Substitutions in a minibinder against a YkgJ family cysteine cluster protein

The site on this target, a YkgJ family cysteine cluster protein from a Spirochaetota bacterium, mixes aliphatic and aromatic side chains with polar groups, many of them in loops. A binder must cover the nonpolar surfaces without leaving buried polar atoms short of partners. All structures and outcomes described here are computed predictions, plausible but not verified by measurement.

Target sequence: MIYHNGLNFECQKCGNCCSGIPGYVYLTIDEIKNIARYLGIKPDDFIKKYTLKVIINGEPRLSLIETQNFDCIFYSKNKGCEIYPVRPYQCRSFPFWPANLENHEAWIKVSRLCPGVNRGRYYSAEEIREILLKQPDYNMNYFR

Starting minibinder, 88 residues: PESPEEVVKRLNRILREVVVVFDEKEHRRLLDELRELIKLAEKRPDVRKAVAKFLGIDVDDEDGNAEELFDRLYRIVEKLEVFRPRPR

Modelled complex:
Amino acid sequence: MIYHNGLNFECQKCGNCCSGIPGYVYLTIDEIKNIARYLGIKPDDFIKKYTLKVIINGEPRLSLIETQNFDCIFYSKNKGCEIYPVRPYQCRSFPFWPANLENHEAWIKVSRLCPGVNRGRYYSAEEIREILLKQPDYNMNYFR
Amino acid sequence: PESPEEVVKRLNRILREVVVVFDEKEHRRLLDELRELIKLAEKRPDVRKAVAKFLGIDVDDEDGNAEELFDRLYRIVEKLEVFRPRPR
């Protein structure tokens, strides 16, 4: 595994992962509640205004919506991510995703797109393993 | 040959599918299809104009607009390779 000696990362708030690409940002109920509290709105109002339902492998999930330009709804060039302190785990755990850590070539591709890769804070192999293991269960059946 | 309208429909389909396909083989196939579409836009000005319009890029016959289009298309491909978390 490429992270056996640890890796360095520190977000530079460049916006590349938040913009210009279609994609889903999955949410747990706890994340929805936390973000809603941060925004000063009710969780039900957050769900109505900022999420859509997606079926993944036959199971429903909630995801943030995006603009017509494929930007995250909470991202703008002027402000960056409006919910950065409470951003979802998917965003918070980047770049430490299984596909990015598969081999050295994958990590190099991430470093070309994310200027924070190989900079700043050191993450030990054990810390990275914990980040990989803590990926939430996004199944909406727990939200009923 | 495929009309510019048909190419834009195919582009839209690829973009909608690629974000929900977590199988690595199928994801790579969709990205390869996207790359071939980009090559088609490089060869055919009518396709280039239609794709640019779909992406909201003004291509009123300026070479600079074509450069912006292809920068954005290749950037989308790069980002799709990196910003795809595995499902749980």

The starting binder meets the target mainly through helix 1, helix 4 and its C-terminal loop. Each mutant is made from and compared with the current lead, the best design so far. All substitutions are in the binder.

1. The mutant p.Phe22Asp/p.Pro87Tyr changes two loop residues: Phe22 rests against target Ile56, and Pro87 grazes target Arg61 and Gln135. Predicted binding is essentially unchanged, and the starting design remains the current lead. Asp22 makes no lasting contact, whereas Tyr87 meets target Gln90, Gln135 and Tyr138, so a loss and a gain may cancel.

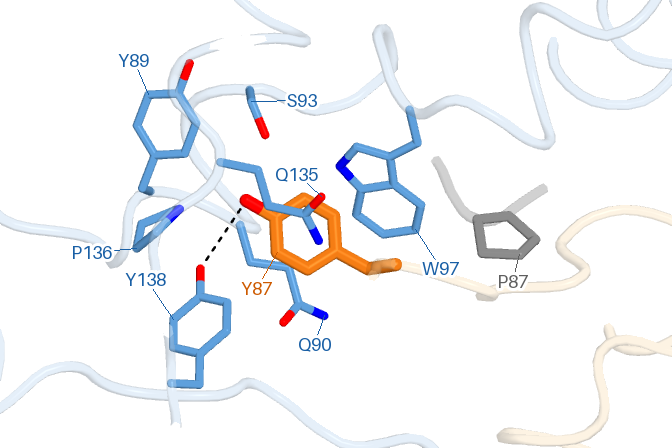
Substitution p.Pro87Tyr, with the old binder superposed on the new pose, shows the old side chain in gray, the new in orange and target residues including Gln90, Gln135 and Tyr138 in blue. Dashes in these pictures mark polar contacts in a single prediction; the text follows the consensus of the predictions, so the two can differ.

2. In p.Arg72Glu/p.Phe83Ala, the helix 4 arginine being replaced skims target Asn69 and Phe70, while the loop phenylalanine sits among target Asn16, Cys17, Ile21, Phe94 and Leu113. The pair is computed to be strongly unfavorable. No reliable complex emerges, plausibly because alanine leaves that largely nonpolar pocket empty.

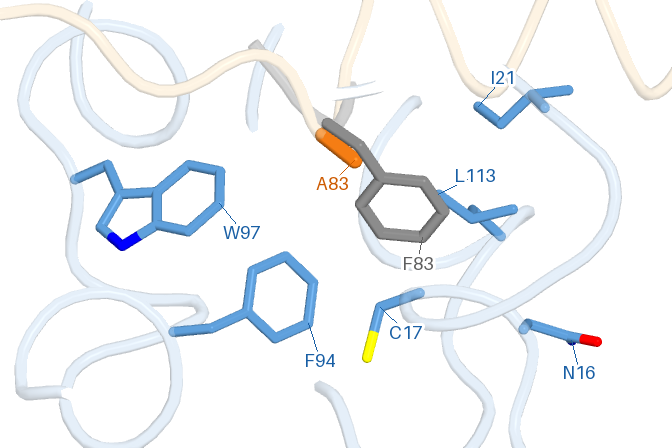
Substitution p.Phe83Ala is shown with target Ile21, Phe94 and Leu113.

3. Both substitutions in p.Ile76Tyr/p.Val82Trp lie in helix 4, where Ile76 lightly contacts target Gly20 and Ile21, and Val82 nestles against target Phe94, Lys109, Val110 and Leu113. Predicted binding is greatly reduced. The binder cannot be placed with confidence, and one or both aromatic side chains may be too large.

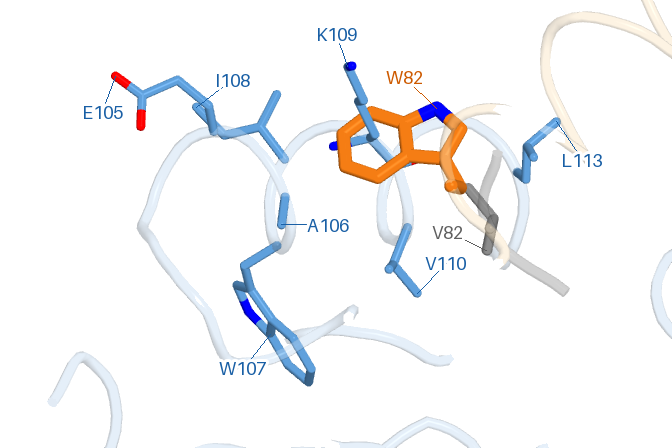
Substitution p.Val82Trp is superposed on the earlier pose, beside target Lys109, Val110 and Leu113.

4. The mutant p.Phe83His/p.Arg88Tyr alters the pocket phenylalanine and the terminal arginine, which lies against target Gln135. It is computed to be highly unfavorable. No dependable binding mode is found; histidine may be too polar for the pocket, although Tyr88 could also contribute.

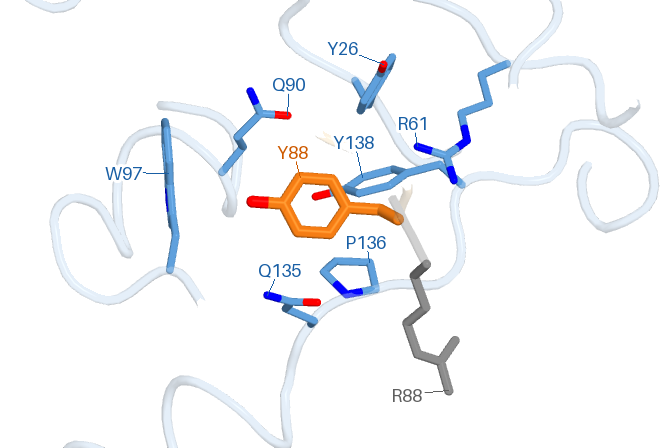
Substitution p.Arg88Tyr is shown with target Arg61, Gln135 and Tyr138.

5. Two leucines change in p.Leu15Trp/p.Leu80Thr: Leu15 of helix 1 contacts target Pro22 and Phe70, and Leu80 of helix 4 contacts target Ile21. Predicted binding is reduced, and the binder's placement becomes uncertain. Tryptophan's double ring may fit poorly, or threonine may cover the target isoleucine less well.

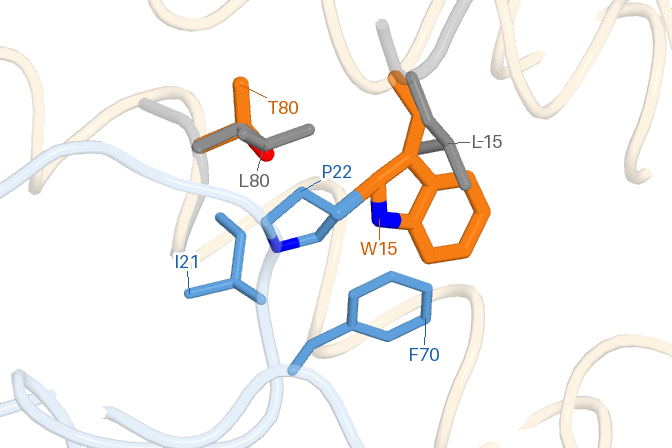
Substitutions p.Leu15Trp/p.Leu80Thr appear with target Ile21, Pro22 and Phe70.

6. In the C-terminal loop, p.Pro85Ser/p.Arg86Pro replaces a proline resting on target Trp97 and an arginine that only brushes target Gln135. Predicted binding is improved, and this mutant becomes the current lead. Ser85 keeps a marginal contact with target Trp97, Pro86 engages target Gln90 and Trp97, and binder Lys79 now reaches target Leu113. Shifting the rigid proline along by one position may seat the loop better.

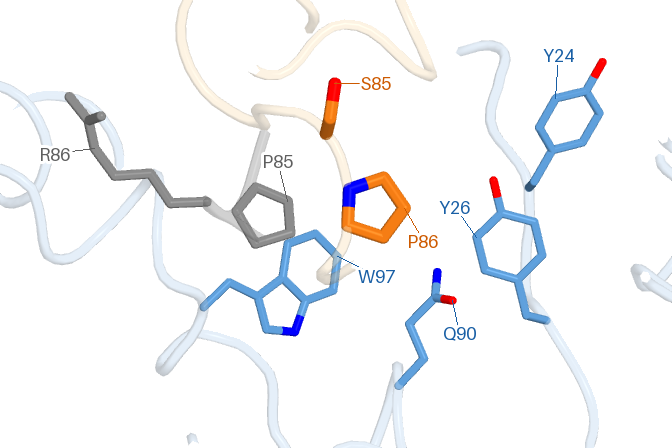
Substitutions p.Pro85Ser/p.Arg86Pro appear near target Gln90 and Trp97, with the old binder superposed on the new pose.

7. The mutant p.Phe22Leu/p.Phe54Ser replaces Phe22, which has no persistent contact in the current lead, and Phe54 of helix 3, which shares a backbone hydrogen bond with target Gln68. It is computed to be unfavorable. That bond survives and Leu22 gains no steady partner, so the local contacts do not explain the result. Elsewhere, binder Arg75 loses its hydrogen bond to target Asn16.

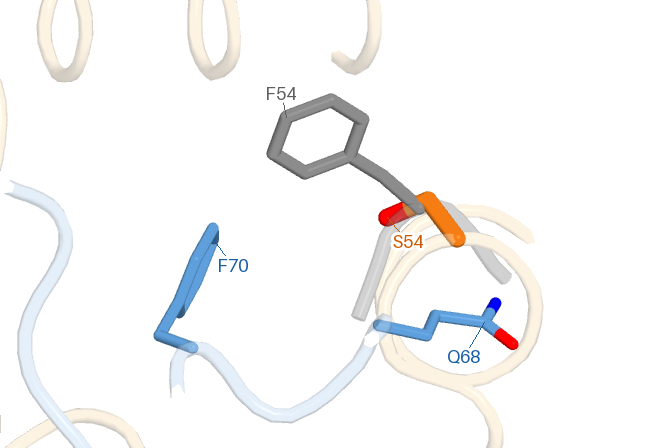
Substitution p.Phe54Ser is shown with target Gln68 and Phe70.

8. In p.Val20His/p.Glu78Ala, the original helix 1 valine contacts target Tyr24 and Ile56, and the helix 4 glutamate lies along target Leu113. Predicted binding is sharply reduced. His20 retains both partners, but Ala78 scarcely reaches the leucine, and binder Arg75 loses its hydrogen bond. A polar ring on a nonpolar patch, or reduced coverage of the leucine, may be responsible.

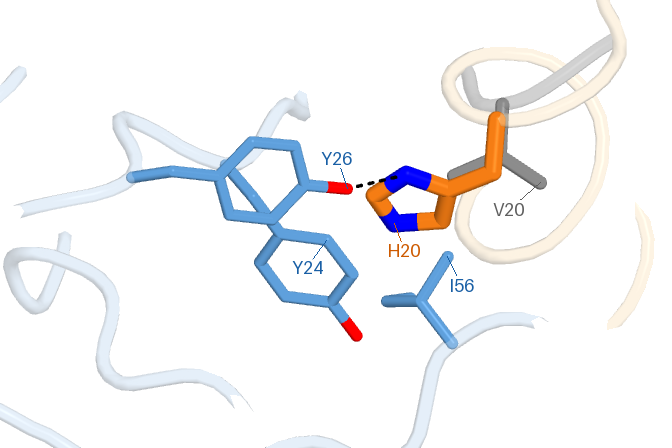
Substitution p.Val20His is shown with target Tyr24, Tyr26 and Ile56.

9. The mutant p.Leu55Val/p.Arg72Phe changes Leu55 of helix 3, which touches target Phe70, and Arg72, now hydrogen-bonded to target Asn69. The pair is computed to be favorable, and both substitutions are carried forward. Val55 keeps its contact, while Phe72 lies against target Asn69 and Phe70. Added nonpolar contact may outweigh the lost hydrogen bond, though neither substitution is tested alone.

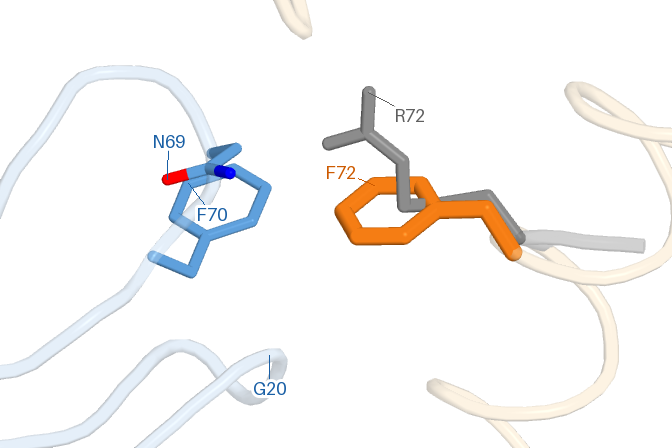
Substitution p.Arg72Phe is shown with target Gly20, Asn69 and Phe70.

10. In p.Lys79Glu/p.Arg84Asn, the helix 4 lysine being replaced hydrogen-bonds to the backbone of target Asn16 and Ser19 and lies against Asn16, Ile21 and Leu113. The binder's loop residue Arg84 only grazes target Trp97 and Ala99. Predicted binding is greatly reduced, with no well-defined complex. A likely reason is that glutamate cannot donate hydrogen bonds to backbone carbonyls.

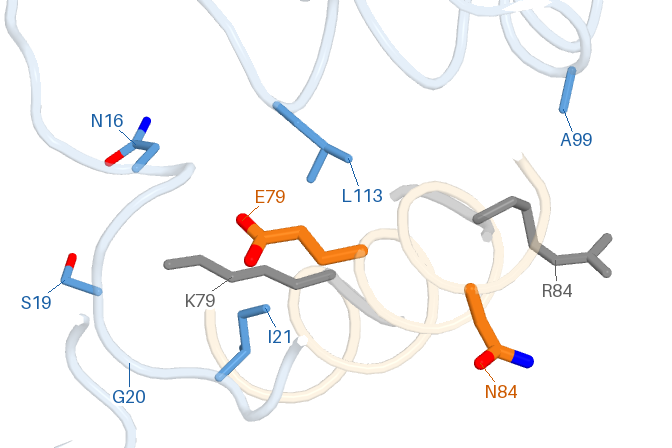
Substitutions p.Lys79Glu/p.Arg84Asn appear with target Asn16, Ser19 and Ala99.

11. The mutant p.Lys79Tyr/p.Val82Ala replaces the same lysine together with Val82, which contacts target Lys109, Val110 and Leu113. This combination is computed to be strongly unfavorable and yields no trustworthy placement. Tyrosine probably cannot reproduce the lysine's bonding geometry, and alanine may leave a gap.

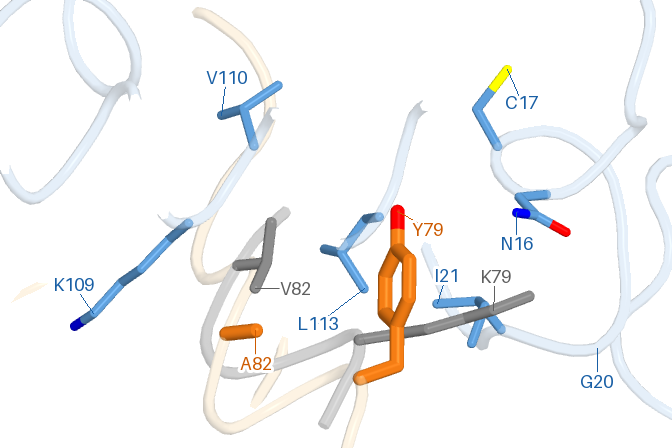
Substitutions p.Lys79Tyr/p.Val82Ala appear with target Asn16, Ile21, Val110 and Leu113.

12. In p.Lys79Arg/p.Pro86Ser, the backbone-binding lysine changes along with Pro86, which now contacts target Tyr26, Gln90 and Trp97. Predicted binding is much reduced. Arg79 bonds to the backbone of target Ser19 and Gly20 and retains Ile21, while Ser86 makes only faint contacts. Binder Arg75 and Pro87 lose target Asn16 and Pro98, respectively. Both the shifted bonds and a looser loop may matter.

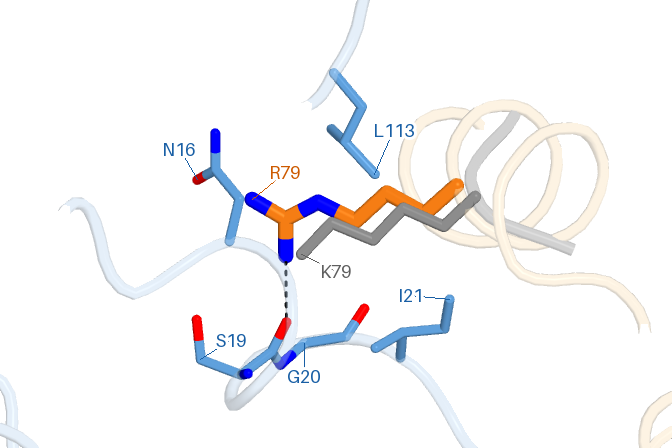
Substitution p.Lys79Arg is shown with target Asn16, Ser19, Gly20 and Ile21.

13. The mutant p.Arg75Asp/p.Lys79Arg changes two helix 4 residues that hydrogen-bond to target Asn16. It is computed to be highly unfavorable. Asp75 has no stable partner; Arg79 keeps both backbone bonds but no longer lies snugly against the asparagine. The two Arg79 mutants suggest that positive charge alone is insufficient there, although each carries another substitution.

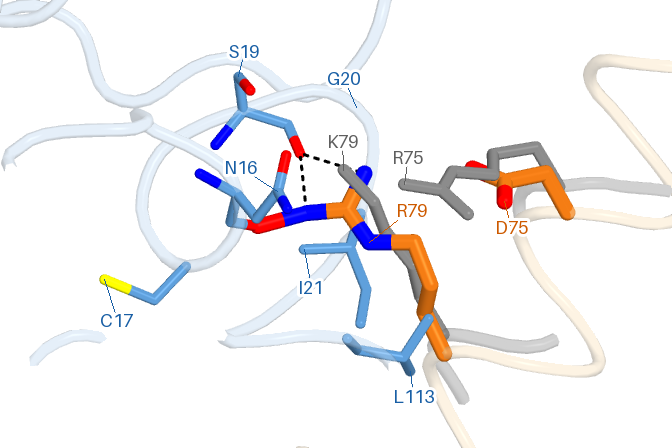
Substitutions p.Arg75Asp/p.Lys79Arg appear with target Asn16, Ser19, Ile21 and Leu113.

14. In p.Val19Gln/p.Arg75Tyr, the original helix 1 valine covers target Pro22, Gly23 and Tyr24, and the arginine bonds to target Asn16. Predicted binding is severely reduced, leaving the arrangement of the complex unresolved. Glutamine may be too long and polar for this close approach, though an effect of Tyr75 cannot be excluded.

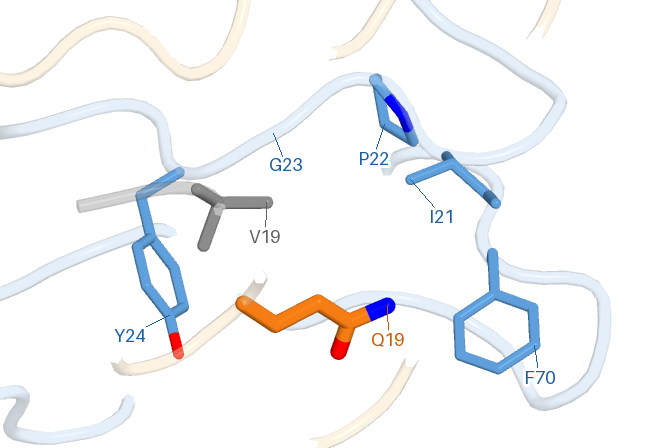
Substitution p.Val19Gln is shown with target Pro22, Gly23 and Tyr24.

15. The mutant p.Arg16Val/p.Phe83Arg replaces Arg16 of helix 1, which forms a salt bridge with target Glu66, and the pocket residue Phe83. The change is computed to be strongly unfavorable. Val16 merely brushes target Tyr24, Arg83 holds no steady contact, and binder Arg75, Lys79 and Val82 each lose an interaction. Vacating the pocket and removing the salt bridge probably loosen the wider interface.

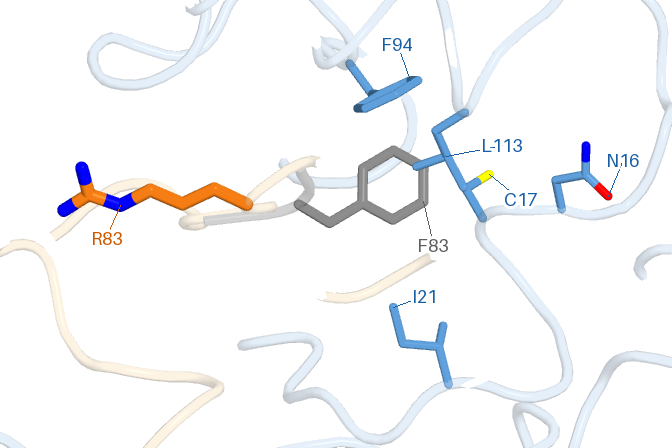
Substitution p.Phe83Arg is shown with target Cys17, Ile21, Phe94 and Leu113.

16. In p.Phe72His/p.Leu80Tyr, helix 4 gives up the phenylalanine facing target Asn69 and Phe70 and the leucine facing target Ile21. Predicted binding is greatly reduced, and no convincing complex forms in the model. Histidine may offer too little nonpolar surface, or tyrosine may crowd the target loop.

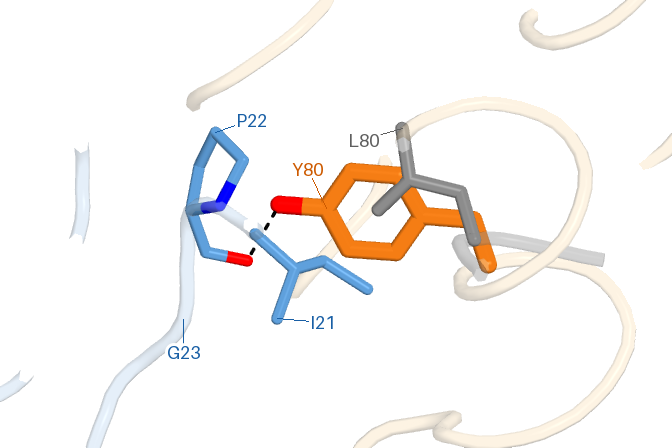
Substitution p.Leu80Tyr is shown with target Ile21, Pro22 and Gly23.

17. The mutant p.Leu15Phe/p.Arg75Ser replaces the leucine against target Pro22 and Phe70 and the arginine bonded to target Asn16. Predicted binding is improved, making this the current lead. Phe15 keeps both partners, Ser75 has no lasting contact, and binder Arg16 gains target Tyr24. A single aromatic ring may suit position 15. The Arg75 bond appears dispensable, so its loss alone is unlikely to explain earlier reductions.

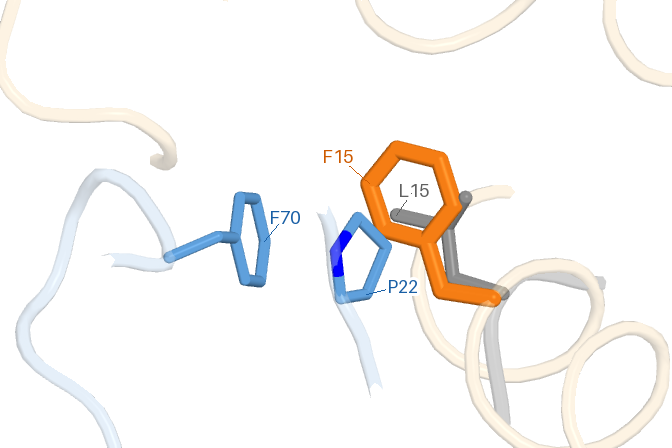
Substitution p.Leu15Phe is shown with target Pro22 and Phe70.

The best design overall is mutant 17, which carries p.Leu15Phe/p.Leu55Val/p.Arg72Phe/p.Arg75Ser/p.Pro85Ser/p.Arg86Pro. Its predicted binding is greatly improved over the start, and its interface is modelled with confidence.

Final sequence: PESPEEVVKRLNRIFREVVVVFDEKEHRRLLDELRELIKLAEKRPDVRKAVAKFVGIDVDDEDGNAEELFDFLYSIVEKLEVFRSPPR

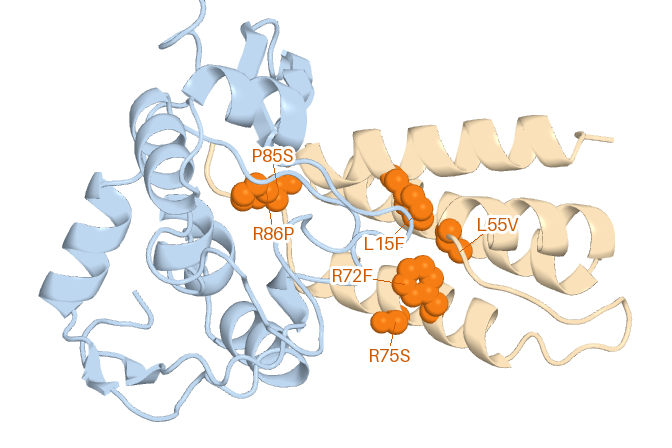
The final complex shows the target in pale blue and the binder in pale orange, with side chains that differ from the start as orange spheres.

Because the substitutions come in pairs, the preferences of individual positions are inferences. The predictions favor a binder anchored by Phe83 in the pocket around target Ile21, Phe94 and Leu113, with Lys79 donating hydrogen bonds to the nearby target backbone. Around these anchors they favor aliphatic Val19, Val20, Leu80 and Val82, and a side chain at 78 long enough to reach target Leu113. They also favor phenylalanines at binder positions 15 and 72 against target Phe70, proline at 86 against target Trp97, and arginine at 16 opposite target Glu66. Position 75 need not form a hydrogen bond. The predictions weigh against small, polar or charged residues at 83, replacement of Lys79 even by arginine, polar residues at 19 and 20, large size changes at 80 or 82, and tryptophan at 15.